# Shaping a minibinder against a Beggiatoa thioesterase

The target, a thioesterase from Beggiatoa: MNLYFRRLLVLLKTWRGESLTPLDESVLQFHVLPTDISWRSHMLNSRYMNVMELGYTDLASRMGLHTLIRRQRWQFKIVAVNLQYFHPLKFLQRYELSTRLLCWDNQCLYLEQCFRQNRKTVALGRVKVIIRGRRDSIAPGYLLELLGYDPASPIFPTTIQQWLKTT

The starting minibinder, 86 residues long: DVDDLLERLRELVASNERTPEQAGEMADLAVEILLRSPDIEEIRMGPLVARYDPDGRLIVTVKFDGPDPMTVRFIYPNGREERRLQ

Predicted structure:
């Protein structure tokens, strides 16, 4: 099963899924495919990033952000990705990707993406996102207000604070 | 070997495009170099950082915006830096 077929399956699940609030968690399930692994018999970094794209696309679509961006002709832009590995994913292993919006400032949205196998975290991703308008980025608080949600950000977790200092 | 991996990494960096797929391929090469070089703690190359945390876990960071210096830096446990590639 290649990445394009995976994208189709995720889009179909998104179409059937319930709407999510911004702080709700998107959860998708996958298997490690033969095309996902290297000679070392574990999942490639490039494949983790491709699967992460499916996750944050599902979240953005189900929370209404994707529709808003399309109507305004804005752009969803990834600024940075941080990925920490705890355990390798190997051939034919089943895993779950959860994606949630953790917090935001005046410029960026910050997402957390967690890869789990058997309820154990095997990799943890952090994604820094901007929404680009015609001239400037769109403030995340304003985006949330347009979607009908509280514009006030949750407190930044220590892990996000540390990531922003070291990058 | 490590020199071949560095050459392939240089080629990807020179391509001037920053897609998530290309960033993942750069990360795969940097991680392979780290795995083959037990004396290196961290590799920095423009927008890419591959390193170990204090618990020995692999961490990869990729930035998709900003200026892109074309040098590879190796960081050793004692904090010493070595610069390669331009």
């Amino acid at each position: 099963m290649n990445l394009y077929f995976r994208r189709l399956l995720v889009l179909l699940k998104t179409w059937r899924g319930e709407s999510l609030t911004p702080l709700d968690e998107s959860v998708l399930q996958f298997h490690v495919l033969p095309t996902d692994i290297s000679w070392r018999s574990h999942m490639l970094n490039s494949r983790y990033m491709n699967v992460m794209e499916l996750g944050y696309t599902d979240l953005a679509s189900r929370m209404g952000l994707h529709t808003l961006i399309r109507r305004q002709r804005w752009q969803f832009k990834i600024v940075a990705v941080n990925l920490q590995y705890f355990h390798p994913l190997k051939f034919l292993q089943r895993y779950e990707l959860s994606t949630r919006l953790l917090c935001w400032d005046n410029q960026c949205l910050y997402l957390e993406q967690c890869f789990r196998q058997n309820r154990k975290t095997v990799a943890l991703g952090r994604v820094k996102v901007i929404i680009r308008g015609r001239r400037d980025s769109i403030a995340p608080g304003y985006l949330l207000e347009l979607l009908g949600y509280d514009p006030a950000s949750p407190i930044f977790p220590t892990t996000i604070q540390q990531w922003l200092k070291t990058t | 070997d490590v020199d071949d991996l560095l050459e392939r990494l240089r080629e990807l960096v020179a391509s001037n495009e920053r897609t998530p797929e290309q960033a993942g391929e750069m990360a795969d090469l940097a991680v392979e170099i780290l795995l083959r070089s037990p004396d290196i703690e961290e590799i920095r190359m423009g927008p890419l950082v591959a390193r170990y945390d204090p618990d020995g876990r692999l961490i990869v960071t990729v930035k998709f915006d900003g200026p892109d210096p074309m040098t590879v830096r190796f960081i050793y446990p004692n904090g010493r830096e070595e610069r390669r590639l331009q």

The site had two main parts. The binder's third strand and the following loop paired, backbone to backbone, with the target strand spanning I78 to Y85. Alongside, the binder's second helix lay against target R40, L44, N45 and S46. All structures and outcomes described here were computed, and none was confirmed by experiment.

Each candidate was made from the current lead, meaning the best design so far, and compared with it.

## The paired strand and the neighboring helix

The first candidate was E32I+I59V+K63R+F64I. Binder E32 had formed a salt bridge with target R40, I59 had rested on target Q84, K63 had grazed the target, and F64 had covered target I78, V79 and V81. Predicted affinity fell, and the starting design stayed. Binder V59 and R63 behaved much like their predecessors, but I32 lost the salt bridge and the smaller I64 no longer reached target V81. Either loss could have contributed.

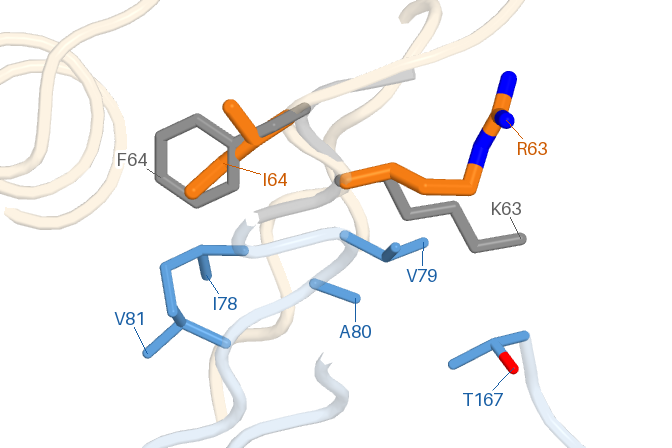
F64I and K63R near target I78, V79, A80, V81 and T167, with old side chains gray, new ones orange and target residues blue. Each close-up shows one of several predicted models, with close polar atoms joined by dashes; only those that persist from model to model count as bonds in the text.

V60I altered a binder residue whose backbone was hydrogen-bonded to target L83. When it was modeled, the complex was essentially unaffected, and the mutation was set aside. The bond persisted, plausibly because valine and isoleucine are both beta-branched and suit a strand.

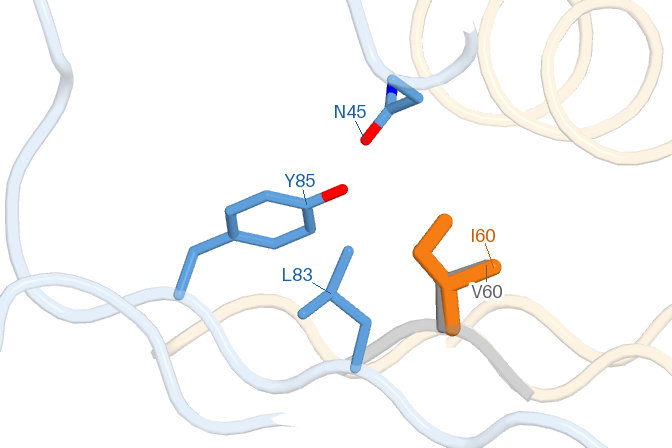
V60I beside target N45, L83 and Y85.

D28Y replaced a second-helix aspartate that had nestled against target L44 and N45 and hydrogen-bonded to the backbones and side chains of N45 and S46. The mutation strongly disfavored predicted binding and was dropped. No reliable bound arrangement emerged. A compact carboxylate can accept several hydrogen bonds at once, which a bulky tyrosine probably could not reproduce.

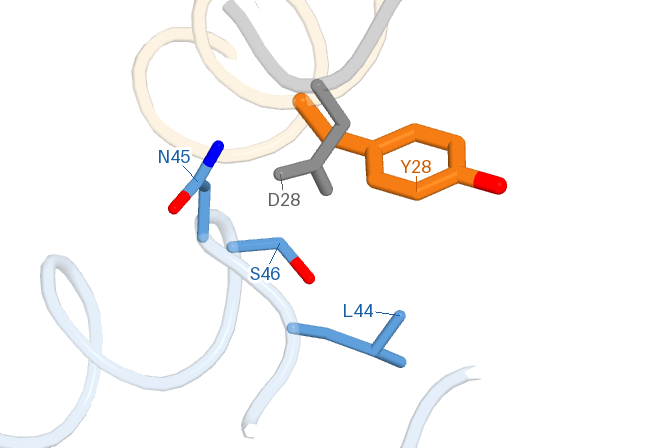
D28Y beside target L44, N45 and S46.

In V62L+K63N, binder V62 had paired with the backbone of target V81, while K63 had brushed target V79, A80 and T167. Introduced into the current lead, the pair produced no net change in predicted binding and was not kept. The backbone bond survived. Binder D65 gained contact with target V79 as binder F64 lost target V81, perhaps an even trade.

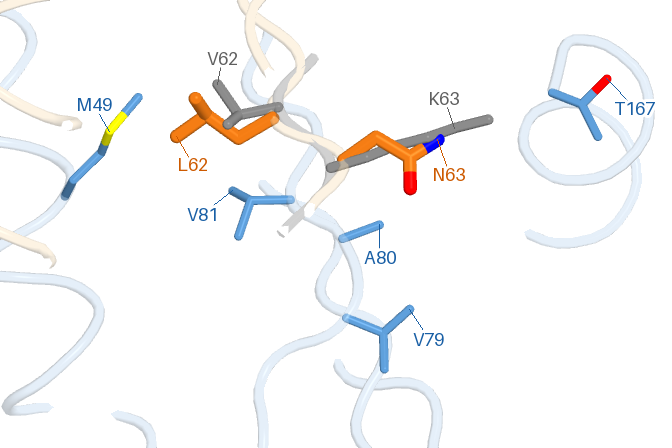
V62L and K63N near target M49, V79, A80, V81 and T167.

E21Q removed a charge from a binder residue that had only skimmed target S46 and N50. It seemed not to matter for predicted binding, so the current lead stood. Binder Q21 hydrogen-bonded to target N50, and binder P20 met target E53, but these added contacts brought no evident benefit.

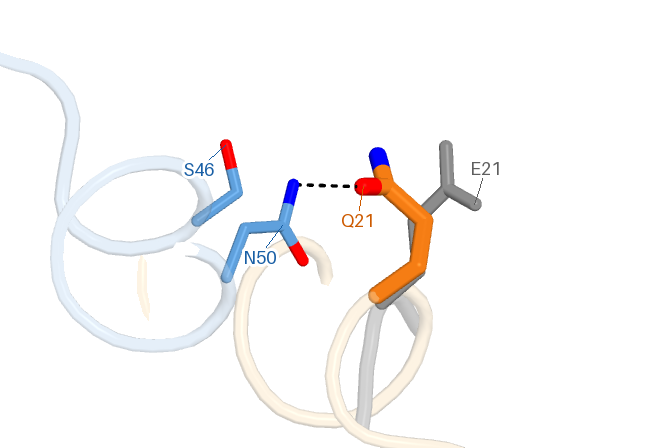
E21Q beside target S46 and N50.

E32D+V60A+K63G+F64M changed the binder's salt bridge partner for target R40, its backbone partner for target L83, a lightly engaged lysine and the ring over target I78, V79 and V81. Computed affinity dropped sharply, and the candidate was discarded. The binder could not be placed with any certainty. Alanine and especially glycine favor strands less than valine does, so the pairing may have loosened, though no single mutation could be blamed.

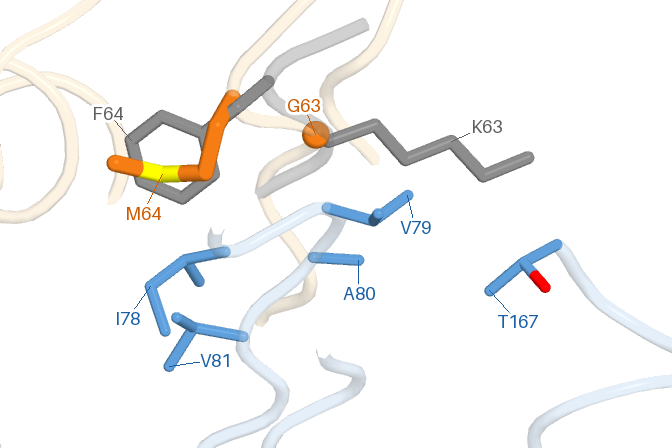
F64M and K63G near target I78, V79, A80, V81 and T167.

## The binder's helices and the middle of the strand

In L35E+V60I, binder L35 had leaned on target R40, and V60 had paired with target L83. The modeled complex was stabilized, and this candidate became the current lead. Binder E35 kept the contact with target R40 and added a salt bridge, while I60 preserved the backbone bond. Since V60I alone had been neutral, the gain probably came from placing a negative charge beside the arginine.

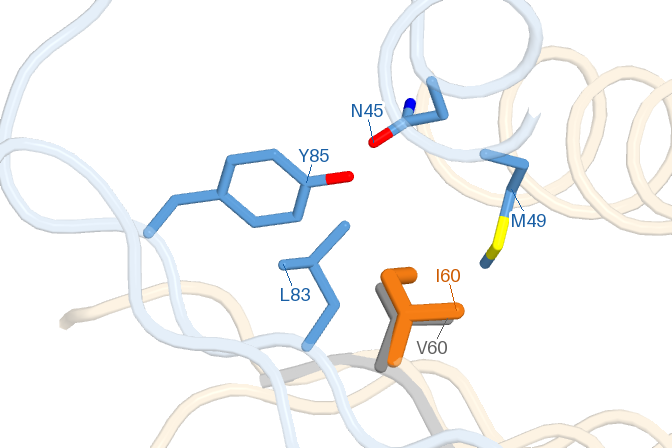
V60I beside target N45, M49, L83 and Y85.

V13A trimmed a residue in the binder's first helix that had no lasting contact with the target. Its influence on predicted binding was neutral, and it was not retained. The alanine also stayed clear of the target. Elsewhere, binder E17 gained a salt bridge to target K77, and binder K63 slipped off target T167.

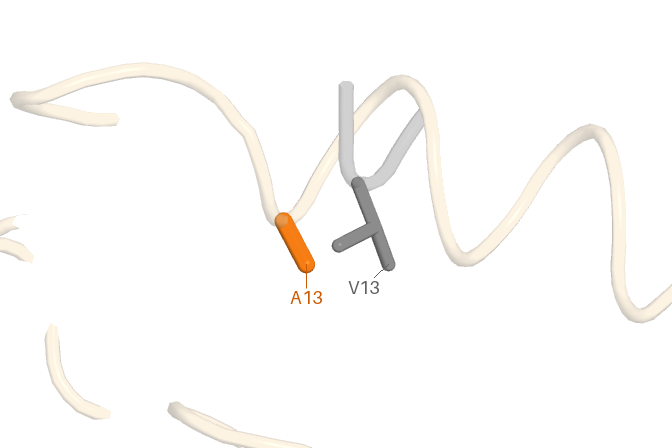
V13A, with no target residue near enough to be drawn.

E25Q neutralized a binder glutamate that had lightly touched target S46. In the current lead, it left computed binding about the same and was passed over. The glutamine remained just as peripheral, which may explain the result, although binder K63 picked up a hydrogen bond to the backbone of target T167.

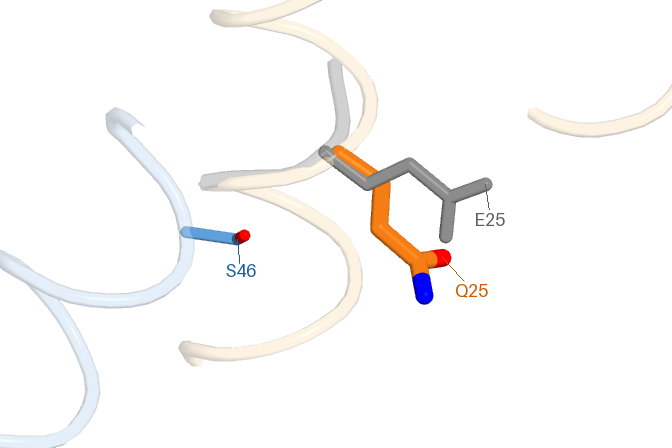
E25Q beside target S46.

T61D replaced a third-strand threonine that had hydrogen-bonded to target N82. It seemed to help predicted binding and was carried forward. Binder D61 bonded to the same asparagine, so the contacts alone did not explain the gain. A short, charged acceptor may have made a better partner for the amide.

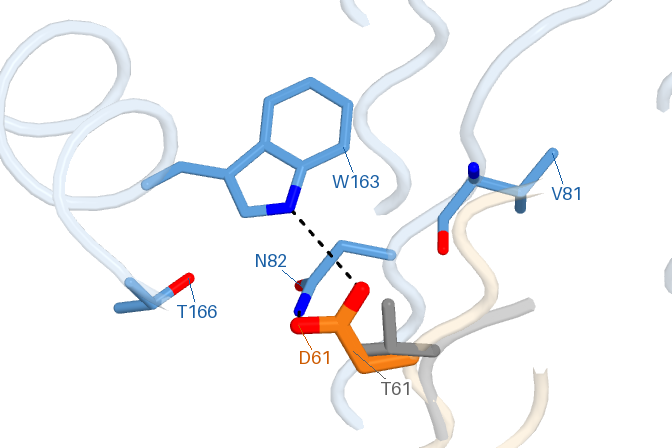
T61D near target V81, N82, W163 and T166.

## Around target E53 and the C-terminal tail

In P20R+E32L, binder P20 had sat against target I78, while E32 by now only grazed target W39. Predicted affinity was compromised, and neither mutation was kept. Yet binder R20 formed a salt bridge with target E53 and a hydrogen bond with target Y56. These contacts did not account for the decline, and the two mutations' effects could not be separated.

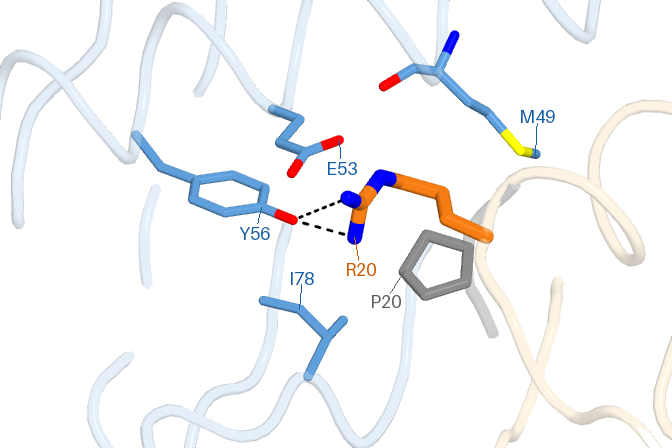
P20R near target M49, E53, Y56 and I78.

Next came P20I+D39E+K63R+D68N. Binder P20 had contacted target I78, K63 had skimmed target V79, A80, T166 and T167, and the binder's loop residues D39 and D68 had no stable target partners. When modeled, the complex was more stable, and all four mutations entered the current lead.

Binder I20 lay against target M49, E53 and Y56. Binder R63 rested on target A80 and W163 and hydrogen-bonded to the backbones of W163 and T166 and the side chain of T166. The two loop positions stayed unengaged, while binder D65 gained a backbone bond to target V79. Nonpolar packing by isoleucine and arginine's multiple hydrogen bond donors were plausible contributors. Neither was tested alone, however, and K63R had made no such contacts in the first candidate.

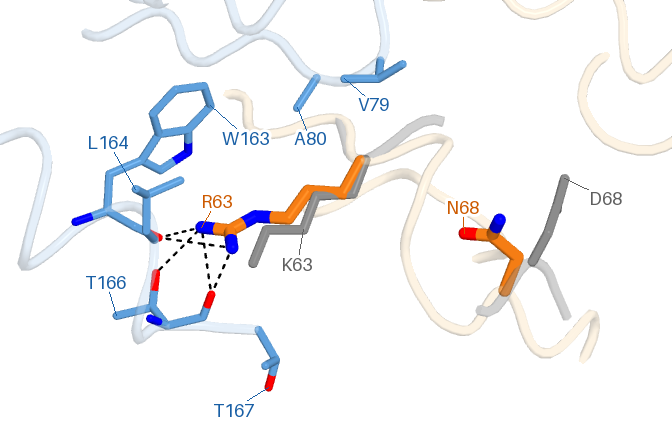
K63R and D68N with target V79, A80, W163, L164, T166 and T167.

In R18P+L58F+I60V+R63I, binder R18 had brushed target I78, L58 and I60 had paired with target Y85 and L83, and R63 had held the target's tail. The combination strongly disfavored predicted binding and was rejected. Binder F58 and V60 kept their backbone bonds, and P18 lost touch with the target. Binder I63 merely rested on target T167, and binder D65 lost its backbone bond to target V79. Removing the arginine's hydrogen bonds may have mattered, although the other mutations could have shared the cost.

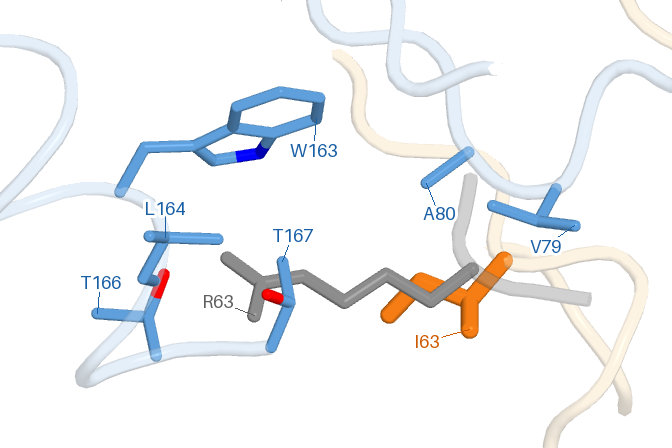
R63I near target V79, A80, W163, L164, T166 and T167.

## Around target N45 and N82

In A27G+R44W, binder A27 had pressed on target N45, and binder R44 had hydrogen-bonded to the backbone of target T167. Introduced into the current lead, the pair produced a loss in predicted binding and was dropped. Binder G27 scarcely reached target N45, and binder W44 made no lasting contact. Although new hydrogen bonds appeared along the helix, binder D28 lost one to target N45, and binder I20 left target E53 and Y56. Glycine may have unsettled the helix, or the lost bond to the tail may have counted.

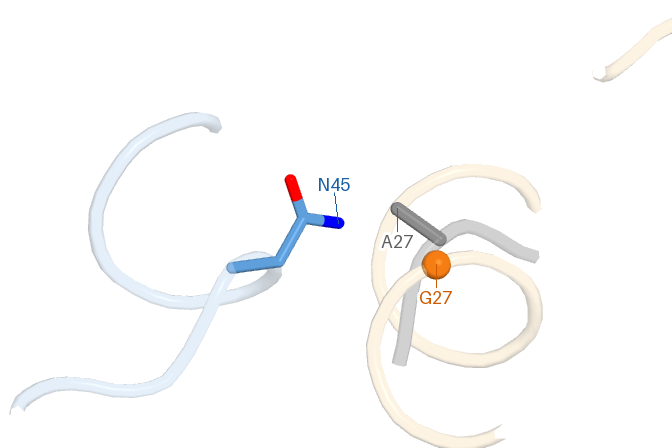
A27G beside target N45.

R18M+E21L+R44K+D61E followed. Binder R18 had grazed target I78, E21 had sat near the like charge of target E53, R44 had bonded to target T167, and D61 now bonded to both target N82 and W163. The set seemed to hurt predicted binding and was not adopted. Binder L21 settled on target N50, but binder M18 and K44 had no steady partners. Binder E61 kept target N82, while both it and binder R63 lost target W163. A looser hold on the tail may have outweighed any relief of charge repulsion.

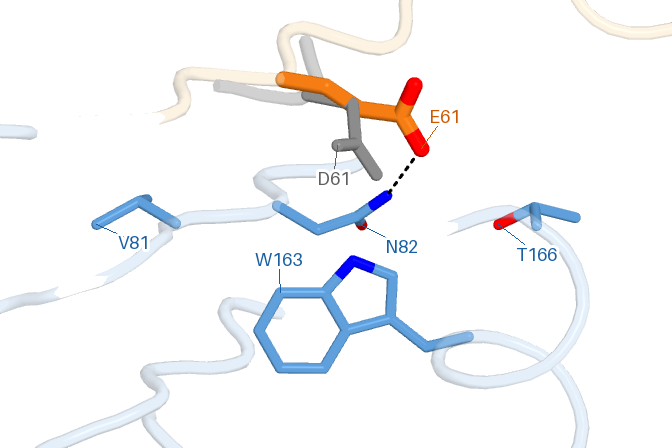
D61E near target V81, N82, W163 and T166.

In G24F+D28L+R57W+F64L, binder G24 had skimmed target N45, S46 and M49, and D28 had made its hydrogen bonds to target N45 and S46. Binder R57 had lain on target F86, and F64 had paired with target V79. Predicted affinity fell steeply, and the current lead stood. The binder took up a different position, with F24 against target N45, S46 and M49 and W57 against target Q84 and F86. Binder L28 made no hydrogen bonds to the target, and L64 disengaged. As with D28Y, losing the aspartate was a likely cause, though here it was not isolated.

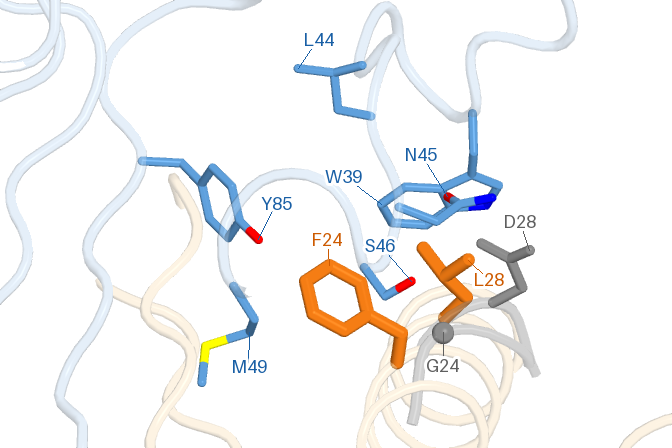
D28L and G24F near target W39, L44, N45, S46, M49 and Y85, with the old binder overlaid on the new pose.

## The whole interface

The best design carried P20I+L35E+D39E+V60I+T61D+K63R+D68N and was predicted to bind far better than the start, through a well-defined interface.

Its sequence: DVDDLLERLRELVASNERTIEQAGEMADLAVEILERSPEIEEIRMGPLVARYDPDGRLIIDVRFDGPNPMTVRFIYPNGREERRLQ

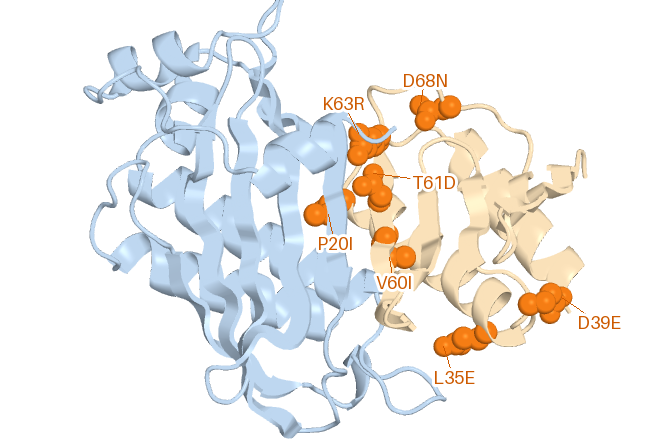
The final complex, with the target pale blue, the binder pale orange and side chains that differ from the start as orange spheres.

The predictions favored a binder that paired its backbone at positions 58, 60, 62, 64 and 65 with the target strand from V79 to Y85, and that set an aspartate at 28 against target N45 and S46. They also favored a glutamate at binder 35 facing target R40 and an aspartate at binder 61 facing target N82. With less certainty, because the mutations came in groups, they favored isoleucine at binder 20 against target M49, E53 and Y56, alanine at binder 27, phenylalanine at binder 64, and arginines at binder 44 and 63 reaching the target's tail.

The clearest thing to avoid was a bulky or nonpolar replacement for binder D28. Candidates that introduced glycine into the contacting helix or strand, or gave up hydrogen bonds to the target's tail, were also predicted to bind less well, even when they gained contacts elsewhere.